Client: The target is a pilus assembly protein from Acidobacteriota: MEFLLSIMTVMFVLFWMWEGTMVVYTYSVLSDSAKEGVRYAMVHGPGNSNCSGPAPSTSSACPDPSADNVAAVVKDYAGYSFHNLSAMQVAVSYPDSTNAASNRVRVVVNYDFVPYIKLPWNPPHLKAVADGRVVN

The starting binder is a nanobody, numbered sequentially: QVQLQESGGGLVQPGGSLRLSCAASGSTSGISYMGWYRQAPGKQRELVAAIYGGYGIDYADSVKGRFTISRDNAKNTVYLQMNSLKPEDTAVYYCTALDRRDYRFYWGQGTQVTVSS

Predicted complex (target, then binder):
Amino acid sequence: MEFLLSIMTVMFVLFWMWEGTMVVYTYSVLSDSAKEGVRYAMVHGPGNSNCSGPAPSTSSACPDPSADNVAAVVKDYAGYSFHNLSAMQVAVSYPDSTNAASNRVRVVVNYDFVPYIKLPWNPPHLKAVADGRVVN
Amino acid sequence: QVQLQESGGGLVQPGGSLRLSCAASGSTSGISYMGWYRQAPGKQRELVAAIYGGYGIDYADSVKGRFTISRDNAKNTVYLQMNSLKPEDTAVYYCTALDRRDYRFYWGQGTQVTVSS
């Protein structure tokens, strides 16, 4: 009796520590990916011929007006850690309406975490946000 | 500098199959992302499928289960197997690649895929 309870207790603790480590690792990858996307967007403003995002002038629209290249950078970074990127939703926004210099860029990454061991709890929805300002 | 060359496009009947290839040449050591976009006349360019740096893969919902992307890393070539083609799949398909060393996106010239009876 006591031996079985001790083993079950030890296994329970190890299980929770392992799951918690996986959640933290996943969040760290998402956070780093969002930051990488922001770094790309910061230097691809209207002063760059390969710019991303909504340009301030309609006569100088960027080749990537919807910022698809920013999202691709985020997923490319995460692709070294995750095989199924379909669970990863990347949203790129420009809160100041354009990608002009000094305007904000925000990258939001949502990920539907699938626990390695099935639990009676709903799996966590992980969200990472990175902000930056366009440099050029 | 990287150059992308697409091949495999053409005319096919509904329900048919095509296999697109995109080969990267030049300074390809930094290529991490390769993928396919398509653009139908009068519509915005949309992602079809992409394979990212490691083994991460992404598909558009409209092609999931019908198209398969694969990559030969030794040749820096990406393949798009398109099965059960529909008239809605008619578009110019573009290959794209990202060089991670300089964060430069490269695009191919495009290959026409037409699905009609």

Where do they meet?

Consultant: Mainly on a helical surface of the target. The binder's CDR3 lies against target E36, Y40, N69, A72, V73 and Y80. CDR1 reaches target D76, and CDR2 runs from target A72 and K75 toward the loop carrying H83 and L85. Every structure and outcome here is a prediction, with no measured affinity behind it.

Client: Each mutant is made from the parent, the best design so far. In CDR2, G56 only grazes target H83 and L85. How do you rate G56Y?

Consultant: Most likely neutral. The tyrosine rests on target L85 and S86 and hydrogen-bonds to the L85 backbone, but binder Y52 loses L85, so the changes may cancel.

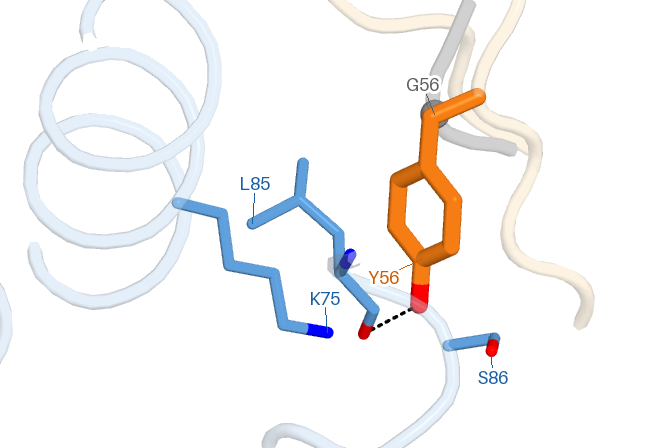
G56Y near target K75, L85 and S86, with the old side chain gray, the new one orange and target residues blue. Dashes in these pictures mark polar contacts in a single prediction; the text goes by what most predictions agree on, which may be fewer bonds.

Client: Binder Y59 has no steady contact. Would Y59T mature affinity?

Consultant: No, predicted affinity stays flat. T59 and binder I57 gain backbone hydrogen bonds to target S86 and L85, with no evident benefit.

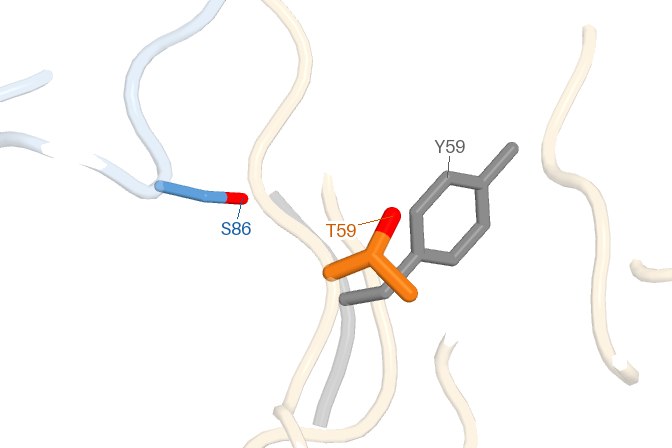
Y59T beside target S86.

Client: Binder I57 also lacks a steady partner. Does I57Q retain, exceed or fall short of the parent's binding?

Consultant: It is predicted to retain it. Glutamine only brushes target L85, so this side chain probably matters little.

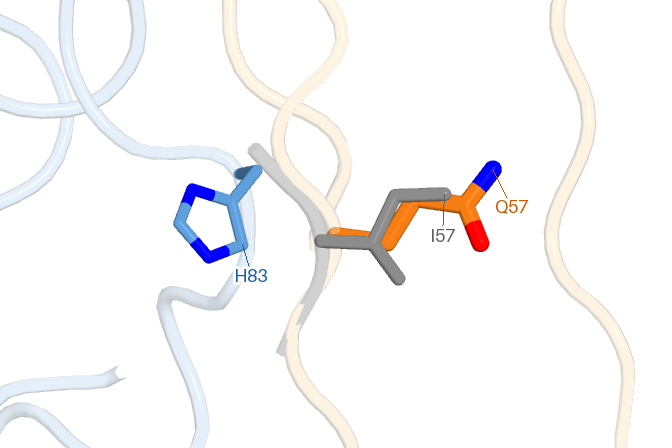
I57Q beside target H83.

Client: Rate Y33N/G56W/R100M. Y33, in CDR1, lies against target A72 and D76, G56 skims H83 and L85, and R100, in CDR3, rests on Y80.

Consultant: Very harmful, most likely. The model cannot place this mutant reliably, and no single replacement can be blamed.

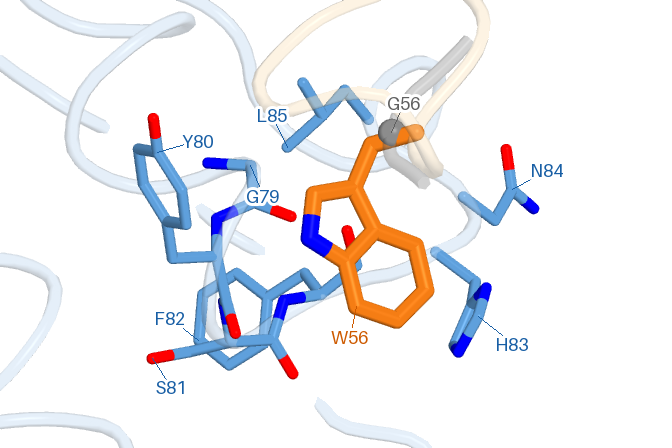
G56W overlaid on the parent's pose, beside target G79 through L85.

Client: In CDR2, Y52 covers target A72, K75, D76 and L85. Would Y52K mature affinity?

Consultant: No, it erodes predicted affinity, and no dependable pose emerges. Losing the ring while bringing a positive charge near target K75 may be the cause.

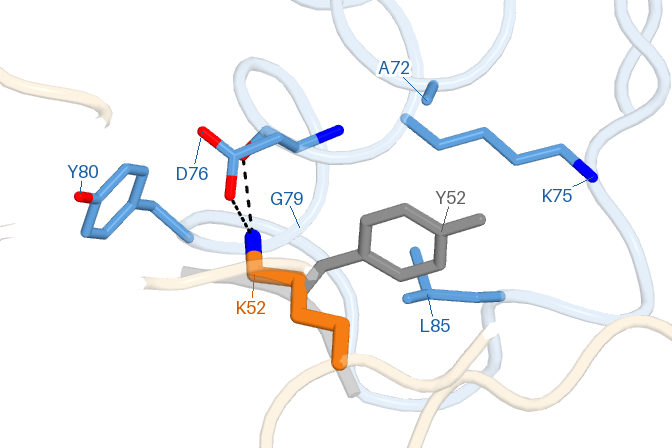
Y52K among target A72, K75, D76 and L85.

Client: Nearby, binder D58 forms a salt bridge with target K75. How does D58E compare with the parent?

Consultant: It exceeds it in predicted binding and becomes the new parent. Glutamate keeps the bridge and also packs against K75, probably because its extra methylene reaches along the lysine.

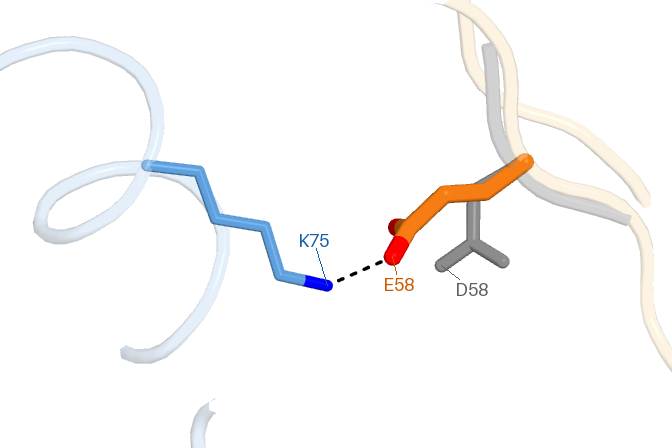
D58E beside target K75.

Client: In CDR3, L98 leans on target D76. Your rating for L98F?

Consultant: Beneficial, most likely, so it joins D58E in the parent. The ring settles on target Y40 and V73, a hydrophobic patch that should suit it. Binder Y103 gives up V73 but gains packing on target V43 and hydrogen bonds with Y40 and H44.

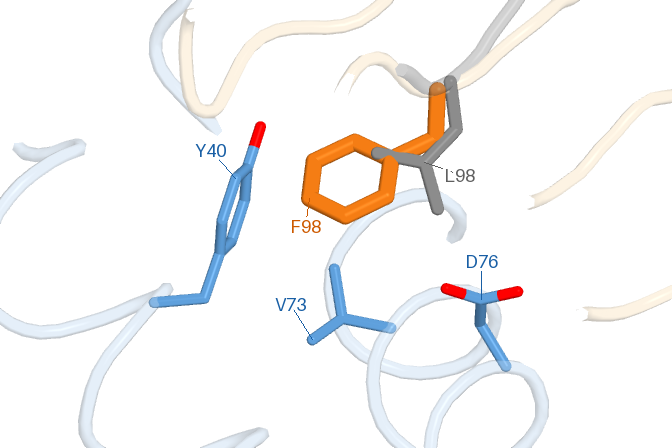
L98F with target Y40, V73 and D76.

Client: F105, also in CDR3, lies across target Y40, N69, A72 and V73, its backbone bonded to N50. Is F105I affinity-maturing?

Consultant: No, predicted affinity falls. Isoleucine keeps Y40, N69 and N50 but loses A72 and V73. It seems too small to span the patch, and new contacts elsewhere do not compensate.

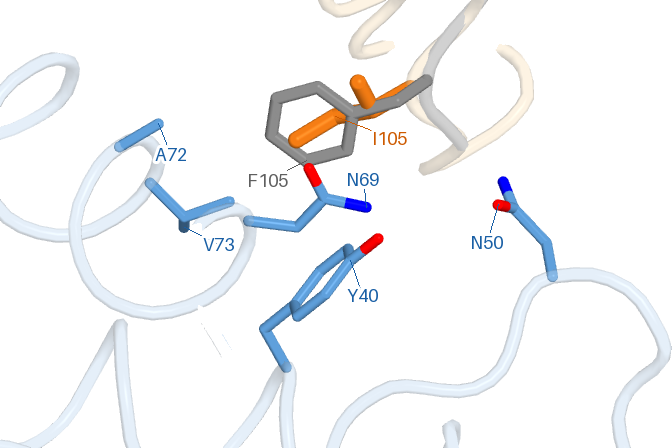
F105I with target Y40, N50, N69, A72 and V73.

Client: How does G56R/E58D/F105L compare? G56 now bonds backbone to backbone with target G79, E58 holds K75, and F105 spans that patch.

Consultant: It falls far short in the prediction, and the pose shifts. R56 bonds to the target S81 backbone, D58 trades K75 for S86, and L105 touches just N69 and A72. Undoing D58E and shrinking the ring may both contribute, but their shares are unknown.

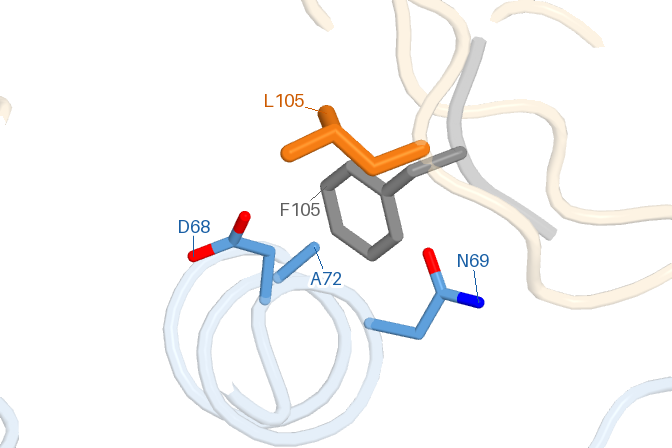
F105L near target D68, N69 and A72.

Client: In CDR3, Y103 hydrogen-bonds with target E36, Y40 and H44 and packs against Y40, V43 and H44. Rate Y103R.

Consultant: Most likely harmful. Arginine makes a salt bridge with E36 but loses the ring's packing and approaches target R39. Like-charge repulsion and the lost surface probably outweigh the bridge.

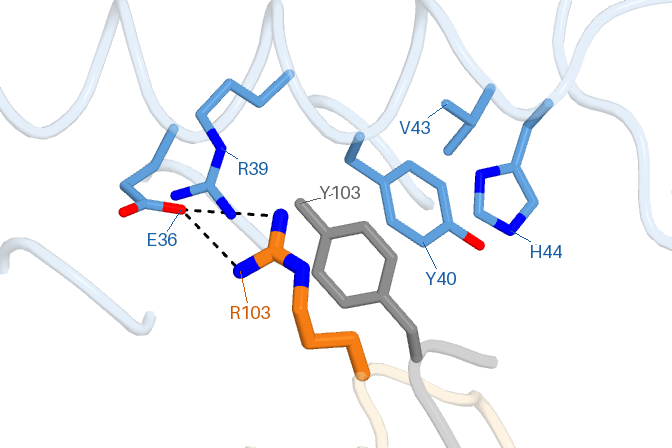
Y103R among target E36, R39, Y40, V43 and H44.

Client: Its neighbor D102 has no steady contact. Would D102Y mature affinity?

Consultant: No, computed affinity is about level. Tyrosine finds no partner either, which suggests this position lies outside the interface.

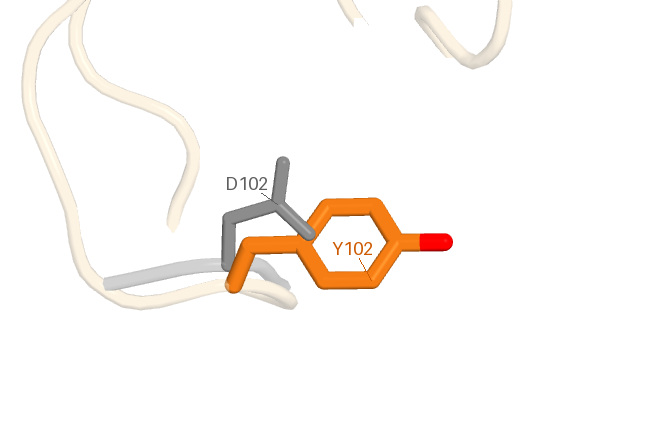
D102Y, with no target residue close enough to draw.

Client: Does F105S match the parent? It replaces the ring over target Y40, N69, A72 and V73.

Consultant: It is predicted to fall short. Serine hydrogen-bonds to Y40 and keeps N69 and N50 but, like isoleucine, leaves A72 and V73. A polar bond appears a poor substitute for broad hydrophobic cover.

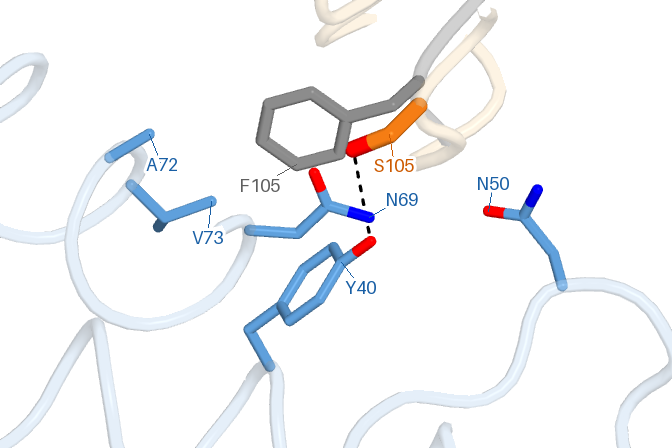
F105S with target Y40, N50, N69, A72 and V73.

Client: Rate Y33K/G54V/F105S. Y33 sits on target A72 and D76, G54 in CDR2 grazes G79 and Y80, and F105 covers the Y40 patch.

Consultant: Most likely very harmful, with no trustworthy pose. F105S is unfavorable alone, but this mutant cannot show what each of the others adds.

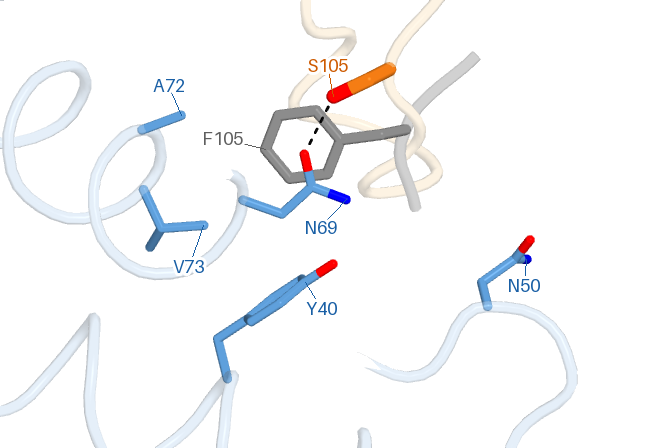
F105S from the combined mutant, near target Y40, N69, A72 and V73.

Client: Would Y33D, replacing only the ring on target A72 and D76, mature affinity?

Consultant: No, predicted affinity drops sharply and the placement becomes uncertain. An acid so close to D76 probably repels it.

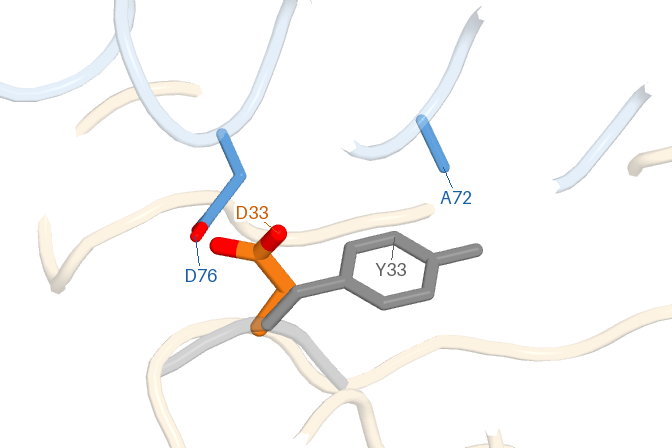
Y33D overlaid on the parent's pose, beside target A72 and D76.

Client: How does G53V/E58W/F105Q compare? The backbone of G53, in CDR2, bonds to target D76 and Y80, E58 pairs with K75, and F105 covers the Y40 patch.

Consultant: It falls far short, by prediction, with no reliable pose. The mutant removes a useful acid and ring and may crowd a close backbone approach, but these effects cannot be separated.

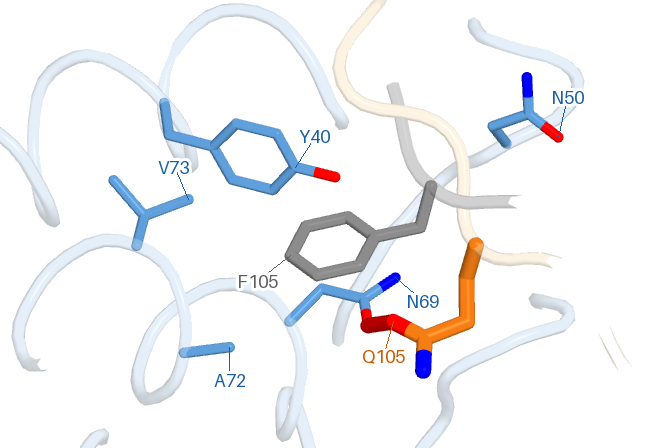
F105Q with target Y40, N69, A72 and V73.

Client: Rate S32A/Y52N/R104F. S32, in CDR1, hydrogen-bonds to target D76, Y52 covers A72, K75, D76 and L85, and R104, in CDR3, brushes N50.

Consultant: Neutral, most likely, so the parent stays. A32 loses the hydrogen bond, N52 bonds to the D76 backbone and touches target G79, and F104 packs against N50. Gains may offset losses, but in this combination the Y52 ring appears dispensable.

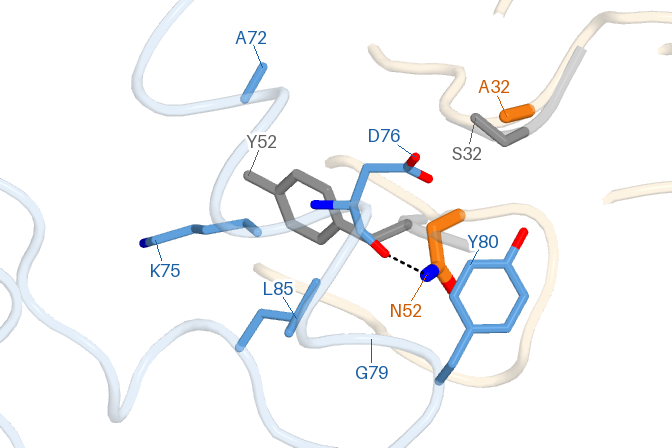
Y52N and S32A near target A72, K75, D76 and G79.

Client: Is Y33K alone affinity-maturing, in place of the ring on target A72 and D76?

Consultant: No, modelled affinity stays flat. K33 bonds to D76 through its backbone, with no salt bridge. The trouble with Y33D therefore seems to be its charge more than the missing ring.

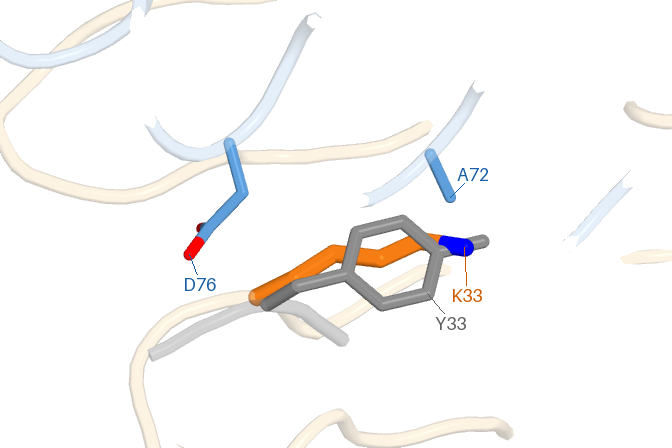
Y33K beside target A72 and D76.

Client: How does Y33G/G54I/Y55I compare? Y33 lies on target A72 and D76, while in CDR2, G54 grazes G79 and Y80, and Y55 now only skims G79, F82 and H83.

Consultant: It exceeds the parent in predicted binding and replaces it. The G33 backbone bonds to D76, and both isoleucines bond backbone to backbone with G79. I54 packs on Y80, and I55 on target S81, F82 and H83, while binder G56 gains a backbone bond with F82. Beta-branched residues favor extended chains, which may help CDR2 lie along this stretch, though the credit belongs to the whole set.

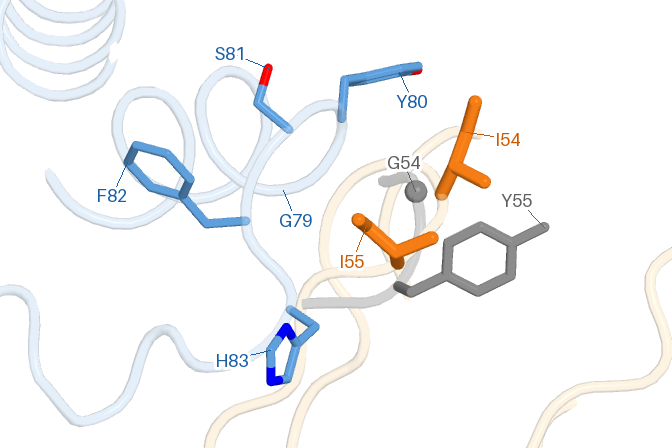
Y55I and G54I along target G79, Y80, S81, F82 and H83.

Client: Which design is best overall?

Consultant: That last mutant, carrying Y33G/G54I/Y55I/D58E/L98F. It is predicted to bind far better than the start, with moderate confidence in the interface.

Its sequence is: QVQLQESGGGLVQPGGSLRLSCAASGSTSGISGMGWYRQAPGKQRELVAAIYGIIGIEYADSVKGRFTISRDNAKNTVYLQMNSLKPEDTAVYYCTAFDRRDYRFYWGQGTQVTVSS

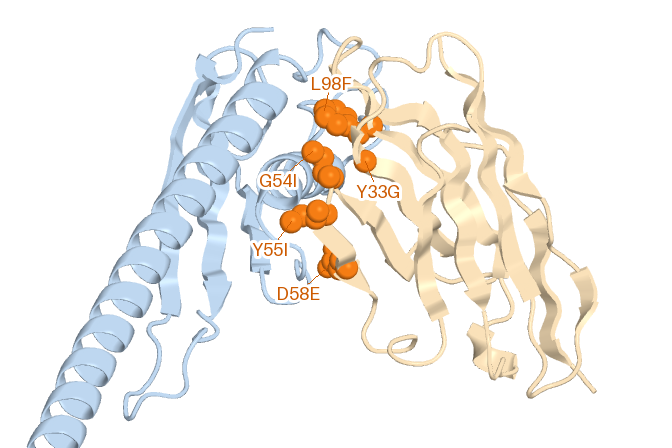
The final complex, with the target pale blue, the binder pale orange and side chains that differ from the start as orange spheres.

Client: So what does this target want from a binder?

Consultant: The predictions favor aromatic rings in CDR3: F98 and F105 over the patch around target Y40 and V73, and Y103 packing on Y40, V43 and H44 while bonding to E36. Target K75 is best met by glutamate at binder 58. Target D76 takes hydrogen bonds from binder S32 and the backbones of G33 and G53, plus a salt bridge from R100. CDR2 runs along target G79 through S86, held largely by backbone bonds, with isoleucines at 54 and 55 favored alongside glycine at 33.

Binder positions 57, 59 and 102 seem tolerant. The predictions argue against an acid at 33, lysine at 52, arginine at 103 and smaller side chains at 105.